The target is a DUF2508 family protein from Spirosoma, possibly a single domain of it.

Target sequence: MRQPSYLSREQIAALSIDELGVEYEKAKRHFDTLLSYVETNNALKVPLQAQINAARIQYVLLRSREYSPVYFRHLKLAA

Starting nanobody, numbered sequentially along the chain: EVQLVESGGGLVQAGGSLRLSCVASGIIIRFDKMAWYRQPPGNERDWVATISSRKINYADSVKGRFTVSRDNAKNTLYLQMNSLEPEDTATYYCWDMYLGIWGQGTLVTVSS

Folding the sequences together gives this model.
């Protein structure tokens, strides 16, 4: 499985609207792929947990930025 | 801030029906991939069903009896349970797969 380069919070903050759309769809597609692997194993303990957590953080940041720049600026996630 | 709240549980006779609801609150929830789980008394949490934009999958034990649906306008996920059996007795939870959050659960008791 291929892992994308993740964007920092600062990089996501600086995205243009068009760039944001592209990065959001890329992050969502990657996250969906990881989730599809765990759907065939319903246990929450899978070897992909660290990758899933990282993809989730990326997705949440991009989704928050798309939703509201104000919300995104105040959003706090564990480092 | 982001919450899932299940409701609709209760006591029902075998062969009966119940409809569970899972209401989401929070500005980031999109209901992209959601799941229902259940925890029978004294047992581990078991998968029941998963719904995404592309498909719905069911555990073999509930196929044909349970139906998942969603209403995005109300931020609500539903579990329609028909032909209930005593083995369906459990606390039922919804789970947002993208956010990794669980609801607090709703108890379903099926009497013989």
């Amino acid at each position: 499985m291929r892992q994308p380069s993740y964007l920092s919070r600062e990089q996501i903050a600086a995205l243009s609207i068009d760039e944001l759309g592209v990065e959001y769809e890329k992050a969502k597609r990657h996250f969906d792929t990881l989730l599809s692997y765990v759907e065939t194993n319903n246990a929450l303990k899978v070897p992909l947990q660290a990758q899933i957590n990282a993809a989730r953080i990326q997705y949440v940041l991009l989704r928050s930025r798309e939703y509201s720049p104000v919300y995104f600026r105040h959003l706090k996630l564990a480092a | 801030e982001v919450q899932l709240v299940e409701s609709g549980g209760g006591l029902v006779q075998a062969g009966g029906s119940l409809r569970l609801s899972c209401v989401a609150s929070g500005i980031i929830i999109r209901f992209d991939k959601m799941a229902w789980y259940r925890q029978p008394p004294g047992n581990e949490r078991d998968w029941v069903a998963t719904i995404s934009s592309r498909k719905i999958n069911y555990a073999d034990s509930v196929k044909g009896r349970f139906t998942v649906s969603r209403d995005n306008a109300k931020n609500t996920l539903y579990l329609q349970m028909n032909s209930l059996e005593p083995e369906d007795t459990a606390t039922y939870y919804c789970w947002d797969m993208y956010l990794g959050i669980w609801g607090q659960g709703t108890l379903v008791t099926v009497s013989s």

All structures and outcomes here are computed predictions, and none has been tested by experiment.

Q: How does Arg30Tyr/Leu99Ser, in the binder's CDR1 and CDR3 loops, compare with the starting design?

A: Predicted binding is weaker, so the start remains the running best. One mutation trades a positive charge for an aromatic ring, and the other makes a hydrophobic side chain small and polar. Neither design has a reliable placement on the target, so contacts cannot explain the difference.

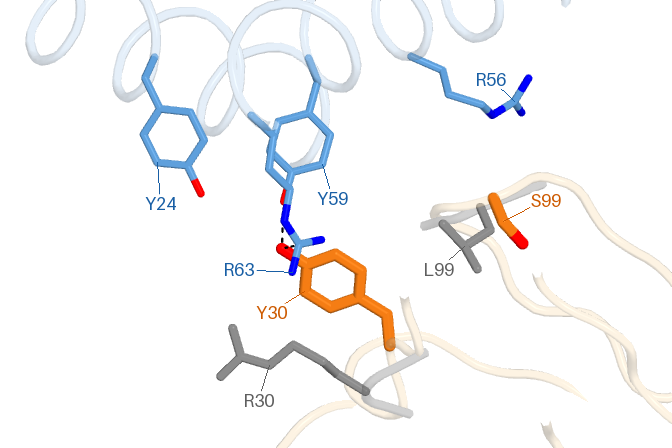
Arg30Tyr/Leu99Ser near target Tyr24, Arg56, Tyr59 and Arg63, with old side chains gray, new ones orange and target residues blue. Throughout, dashed lines are the polar contacts of just the one model drawn; the text counts only contacts that most of the models share.

Q: What does Ile27Phe/Thr50Lys, in CDR1 and CDR2, do?

A: The pair is predicted to be deleterious and is dropped. Both side chains grow, and position 50 gains a positive charge. The binding geometry is still uncertain, leaving no contacts to interpret.

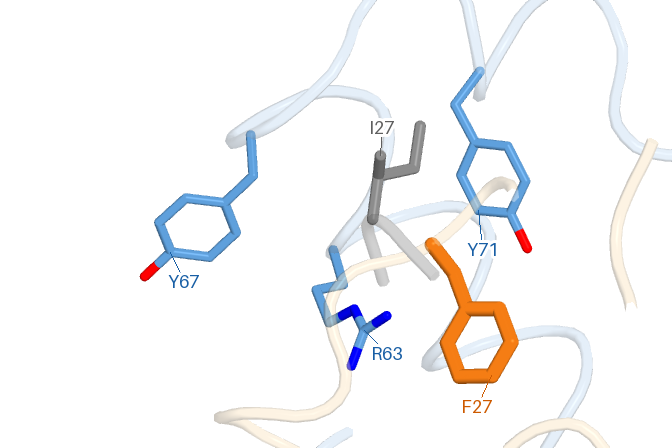
Ile27Phe with target Arg63, Tyr67 and Tyr71.

Q: How does Ile27Phe/Lys33His/Leu99Phe, across CDR1 and CDR3, fare?

A: This mutant is inferior to the start by the score. It brings in three aromatic rings and largely removes the charge at binder position 33. With no dependable pose before or after, the cause is unclear.

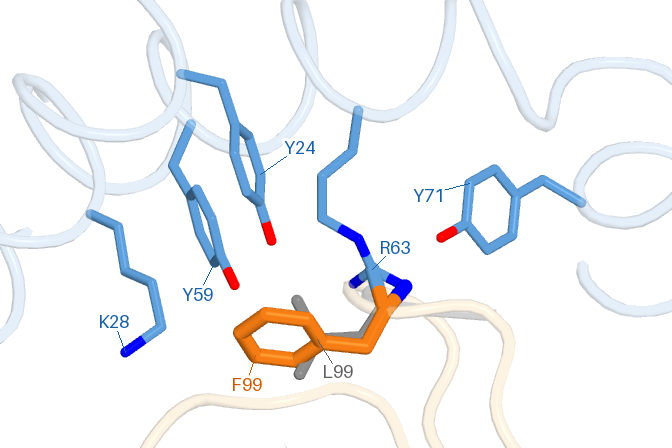
Leu99Phe with target Tyr24, Lys28, Tyr59, Arg63 and Tyr71.

Q: What happens with Arg30Asn in CDR1 and Gly100Asp in CDR3?

A: The modelled interaction gets stronger, and Arg30Asn/Gly100Asp becomes the running best. A well-defined pose appears, in which binder Asp100 forms a salt bridge with target Lys45 and binder Asn30 grazes target Tyr59 and Arg63.

The new acid supplies a charge partner that glycine cannot, while losing the arginine may relieve repulsion from target Arg63. Either could help, and their effects are not separated.

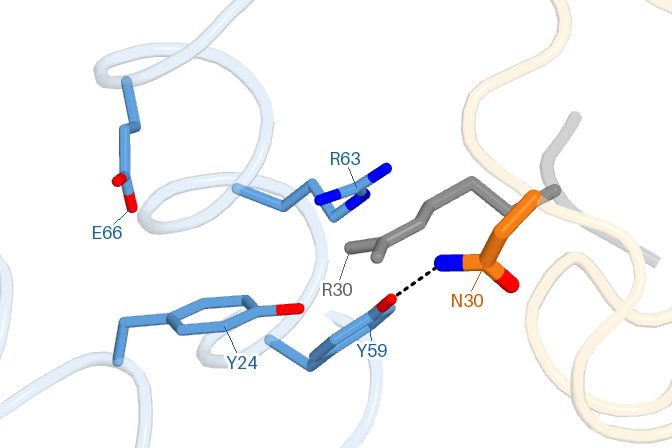
Arg30Asn with target Tyr24, Tyr59, Arg63 and Glu66.

Q: How does Thr50Val/Tyr98Trp, in CDR2 and CDR3, compare with the new running best?

A: Predicted binding is much weaker, and the pose becomes uncertain. In the running best, binder Thr50 rests against target Glu39 and hydrogen-bonds to its backbone. Binder Tyr98 nestles against target Phe31, Asp32, Leu35 and Tyr59, with hydrogen bonds to target Lys28 and Asp32.

Valine resembles threonine in shape but has no hydroxyl, and tryptophan is bulkier than tyrosine and also lacks one. Lost hydrogen bonds, crowding or both may be responsible.

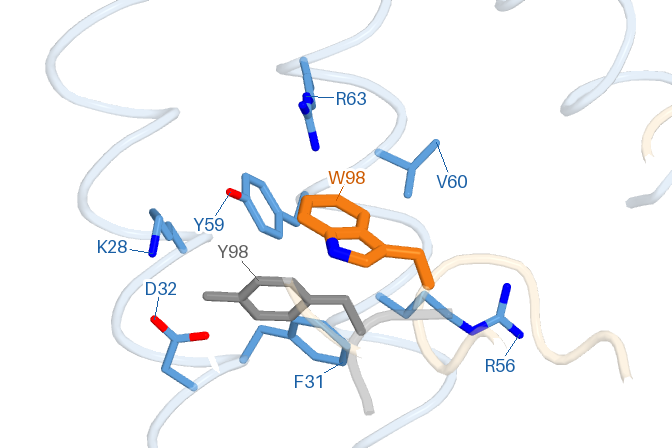
Tyr98Trp with target Lys28, Phe31, Asp32 and Tyr59.

Q: What is the effect of Ile27Phe in CDR1 with Leu99Thr/Asp100Glu in CDR3?

A: The combination is predicted to be very harmful, with no trustworthy placement remaining. Beforehand, binder Ile27 leans on target Tyr71, Leu99 brushes target Arg56 and Val60, and Asp100 pairs with target Lys45. Glutamate retains the negative charge, so keeping that charge is not enough here. Its extra length could matter, as could either accompanying mutation.

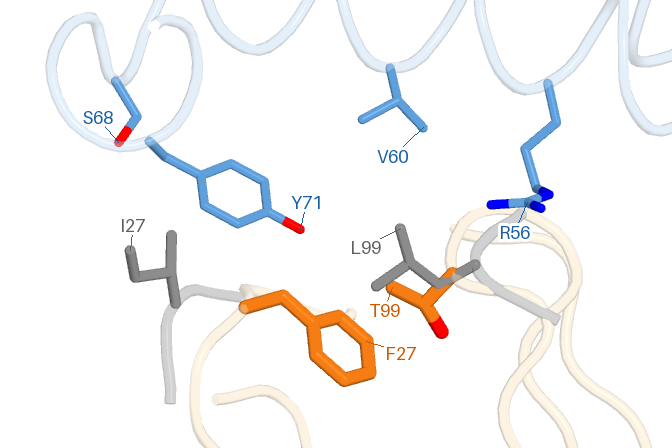
Ile27Phe/Leu99Thr with target Arg56, Val60, Ser68 and Tyr71.

Q: How does Asp32Asn/Thr50Val/Asp100Ile, with a mutation in each CDR, perform?

A: It is far inferior by the score and has no settled pose. The mutations remove the groups behind binder Asp32's salt bridge to target Lys28, Thr50's hydrogen bond to the target Glu39 backbone, and Asp100's salt bridge to target Lys45. Losing these polar links together plausibly unseats the binder, though no single mutation can be blamed.

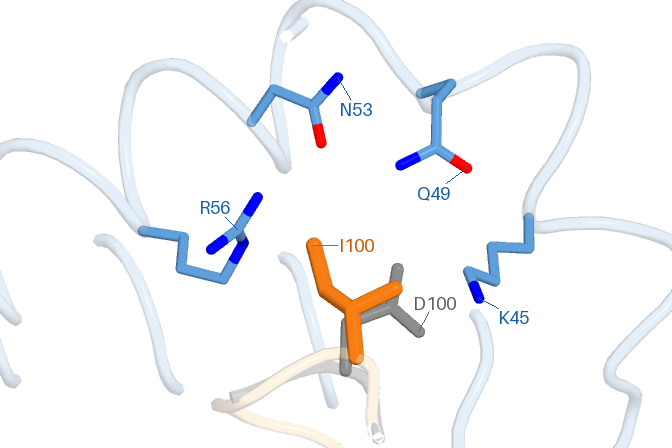
Asp100Ile with target Lys45, Gln49, Asn53 and Arg56.

Q: What follows from Lys33Phe in CDR1 and Ser52Lys in CDR2?

A: The modelled interaction gets weaker, and the placement is no longer reliable. Binder Lys33 lies along target Asp32 and Leu35 and forms a salt bridge with target Glu39, which binder Ser52 only skims. Phenylalanine could cover the leucine but cannot pair with an acid. The new lysine at 52 apparently fails to compensate, and may carry a cost of its own.

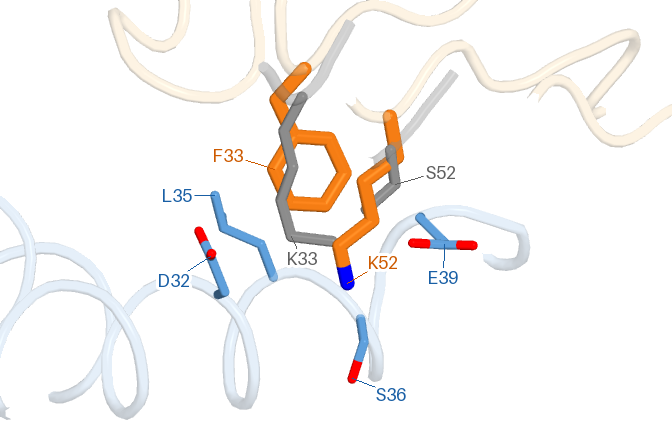
Lys33Phe/Ser52Lys with target Asp32, Leu35, Ser36 and Glu39.

Q: What does Ile27Leu, in CDR1, do on its own?

A: It is predicted to be roughly neutral, and the running best is unchanged. Binder Leu27 gives up the contact that isoleucine makes with target Tyr71, but neighboring binder Ile28 takes it over. One hydrophobic side chain seems able to stand in for another here.

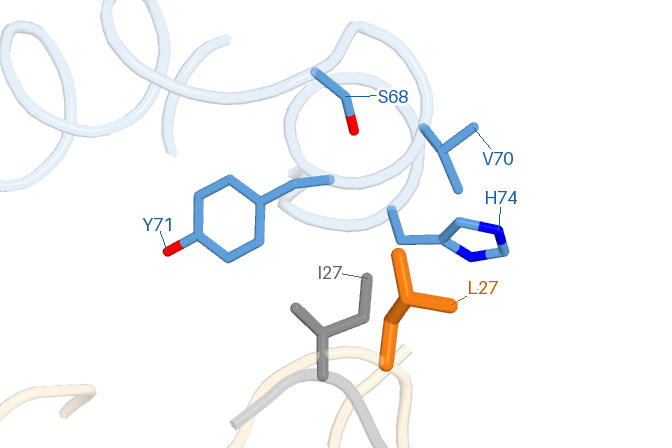
Ile27Leu with target Ser68, Val70, Tyr71 and His74.

Q: How does the CDR1 pair Ile29Glu/Lys33Tyr fare?

A: These mutations are predicted to be strongly deleterious, leaving the pose unresolved. Binder Ile29 has only glancing contact with target Tyr59 and Arg63, and any attraction between glutamate and that arginine does not rescue the mutant. Tyrosine at 33 cannot keep the salt bridge to target Glu39. This again suggests that the position needs a positive charge, though Ile29Glu may share the blame.

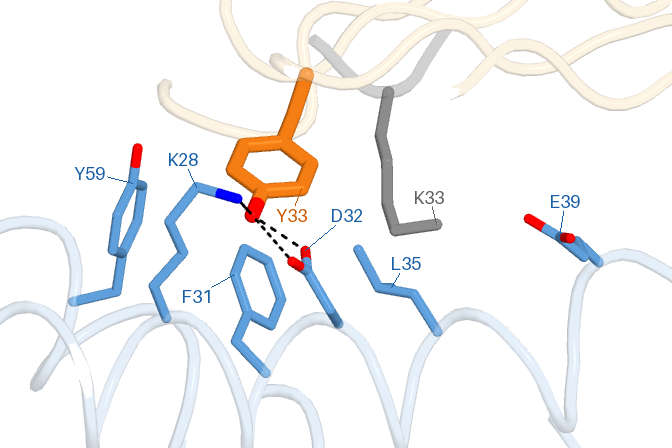
Lys33Tyr with target Phe31, Asp32, Leu35 and Glu39.

Q: What happens with Asn30Ser in CDR1 and Tyr98Phe in CDR3?

A: Predicted binding becomes far weaker, and the binder loses its defined position. Binder Asn30 is only in marginal contact with target Tyr59 and Arg63. Phenylalanine at 98 keeps the ring but lacks a hydroxyl for hydrogen bonding to target Lys28 and Asp32. That makes Tyr98Phe the likelier cause, although it is not tested alone.

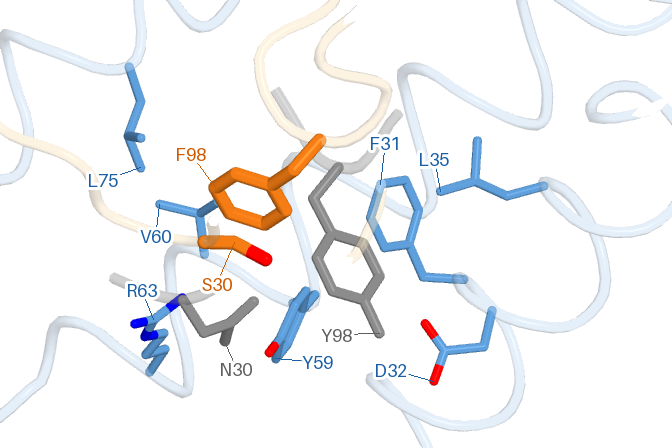
Tyr98Phe/Asn30Ser with target Phe31, Asp32, Leu35, Tyr59 and Arg63.

Q: What is the outcome of Asn30Asp in CDR1 with Trp95Tyr/Tyr98Leu in CDR3?

A: By the score this mutant is greatly inferior, and its pose is uncertain. It adds an acid near target Arg63, shrinks the ring that binder Trp95 lays against target Lys45, and removes both ring and hydroxyl at 98. Leucine is hydrophobic but probably a poor match for the flat, partly polar tyrosine. The other mutations may contribute too.

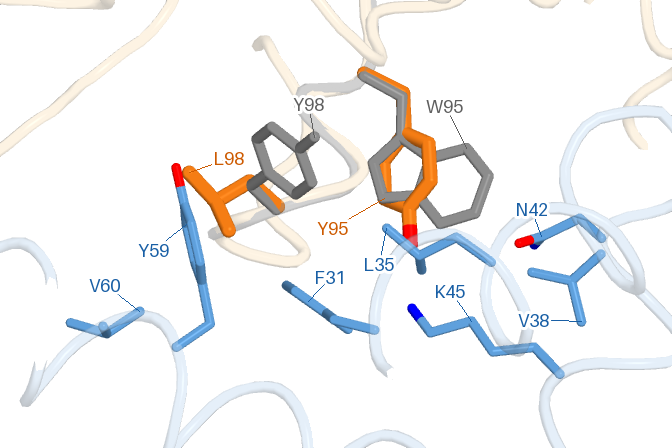
Tyr98Leu/Trp95Tyr with target Phe31, Leu35, Lys45 and Tyr59.

Q: How does Lys33Arg/Ser53Asp, in CDR1 and CDR2, compare?

A: The pair is predicted to be beneficial and is carried into the running best. Binder Arg33 keeps lysine's contact with target Leu35 and its salt bridge to target Glu39, and now forms one with target Asp32 as well. Arginine's broad charged tip seems well suited to spanning these acids.

Binder Ser53 has no consistent contact, and its replacement sits near the like charge of target Asp32. As the pose shifts, binder Trp95 meets target Asn42, and binder Asp32 loses its salt bridge to target Lys28. Arg33 is the more obvious source of the gain, but it is not isolated.

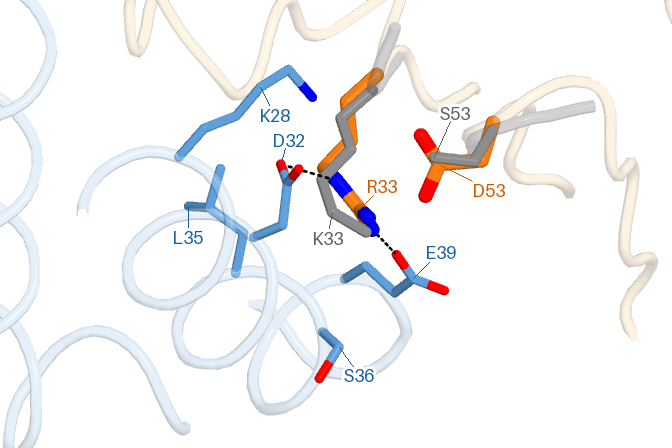
Lys33Arg/Ser53Asp with target Lys28, Asp32, Leu35 and Glu39.

Q: What does Ile28Pro/Asn30Glu/Asp32Asn, all in CDR1, do to this design?

A: Predicted binding is stronger, making this mutant the running best. Binder positions 28 and 30 have no lasting target contact before or after. Binder Asp32 is by now unpaired, and the asparagine replacing it hydrogen-bonds to target Arg63.

The pose moves again. Binder Thr50 gains a hydrogen bond to target Glu39 and Asp100 settles against target Arg56, while binder framework Tyr37 loses hydrogen bonds to the target backbone at Glu39, Asn41 and Asn42.

Asp32Asn also appears in an earlier, much inferior mutant, where it has different companions and a salt bridge to lose. Its value may depend on context, and the credit here belongs to the whole set.

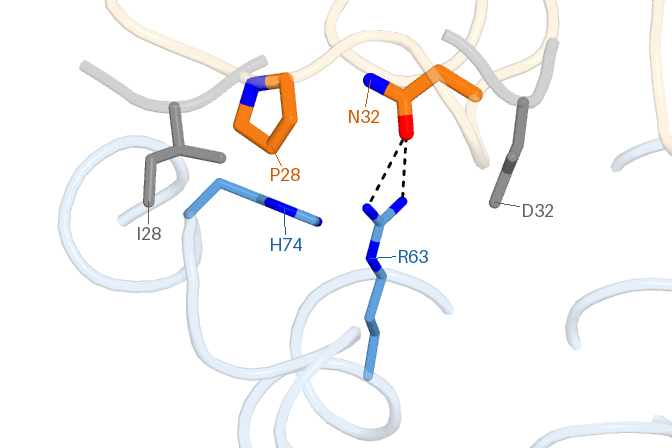
Asp32Asn/Ile28Pro with target Arg63 and His74.

Q: What is the effect of Leu99Glu, in CDR3, by itself?

A: The modelled interaction gets much weaker, so leucine stays. Binder Leu99 only lightly touches target Arg56 and Val60, whereas glutamate forms a salt bridge with target Arg63. However, the pose shifts and binder Asn32 loses its hydrogen bond to that arginine, while binder Tyr98 gains contact with target Lys28.

Glutamate may compete with Asn32 for Arg63, or be costly to strip of water beside the target's valine. A new salt bridge does not guarantee a better interface.

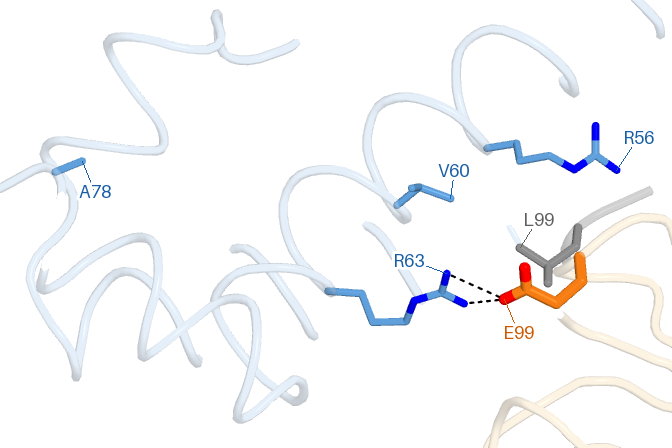
Leu99Glu with target Arg56, Val60, Arg63 and Ala78.

Q: How does Arg33Phe/Tyr98Phe, in CDR1 and CDR3, fare?

A: It is predicted to be highly harmful, and no reliable pose survives. Phenylalanine cannot make binder Arg33's salt bridges to target Asp32 and Glu39, nor stand in for binder Tyr98's hydroxyl at target Asp32. Both new rings could still cover hydrophobic surface, which suggests that such contact is insufficient without polar partners for the acids.

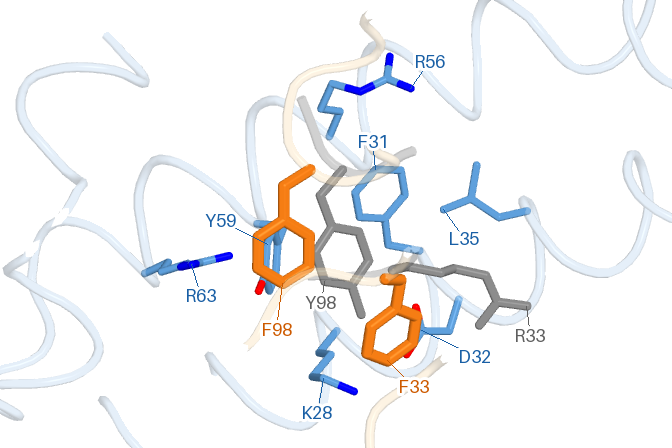
Tyr98Phe/Arg33Phe with target Phe31, Asp32, Leu35 and Tyr59.

Q: What happens with Pro28Arg, in CDR1?

A: The mutation is predicted to be helpful and is kept. Neither proline nor arginine at binder position 28 holds a persistent contact with the target, so contacts do not explain the gain. A change in loop flexibility or overall charge is possible.

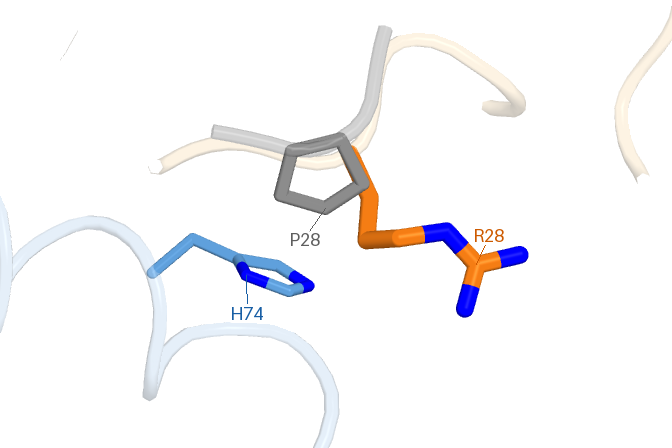
Pro28Arg with target His74.

This mutant is the overall best, far superior to the start by the score and with a confidently predicted interface. Relative to the start, it carries Ile28Arg/Arg30Glu/Asp32Asn/Lys33Arg/Ser53Asp/Gly100Asp.

Final sequence: EVQLVESGGGLVQAGGSLRLSCVASGIRIEFNRMAWYRQPPGNERDWVATISDRKINYADSVKGRFTVSRDNAKNTLYLQMNSLEPEDTATYYCWDMYLDIWGQGTLVTVSS

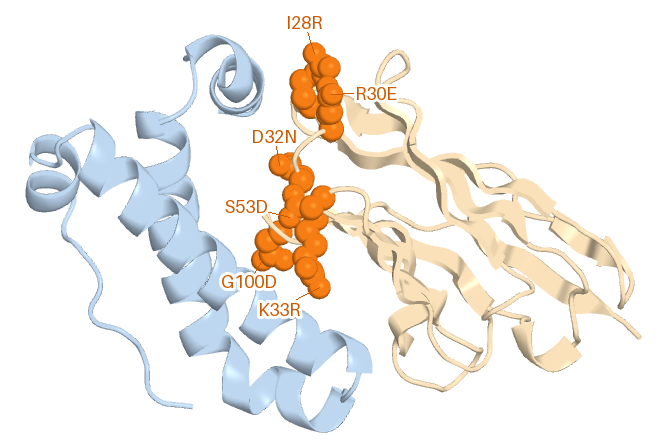
The final complex, with the target pale blue, the binder pale orange and side chains that differ from the start as orange spheres.

The predictions favor a binder that covers the hydrophobic part of this helical surface while satisfying the charges around it. At binder position 98 they favor tyrosine, which lies against target Phe31, Leu35 and Tyr59 and hydrogen-bonds to target Asp32. At 33 they favor a long, positive side chain, with arginine reaching target Asp32 and Glu39. Binder Met97 adds contact with target Leu35 and Glu39, and the backbones of Met97 and Tyr98 hydrogen-bond to target Arg56.

Around this center, the favored design has short polar side chains. Binder Thr50 hydrogen-bonds to target Glu39 and binder Asn32 to target Arg63. Binder Asp100 ends up in a salt bridge with target Arg56, and binder Asp53 with target Lys28, despite remaining close to target Asp32. The binder's framework also takes part, with Trp47 against target Glu39, and Asp46 and the Arg45 backbone hydrogen-bonding to target Asn42.

The clearest thing to avoid is glutamate in place of binder Leu99. The predictions also disfavor aromatic rings at 33, valine at 50, and tryptophan, phenylalanine or leucine at 98, although each of these is seen only alongside other mutations.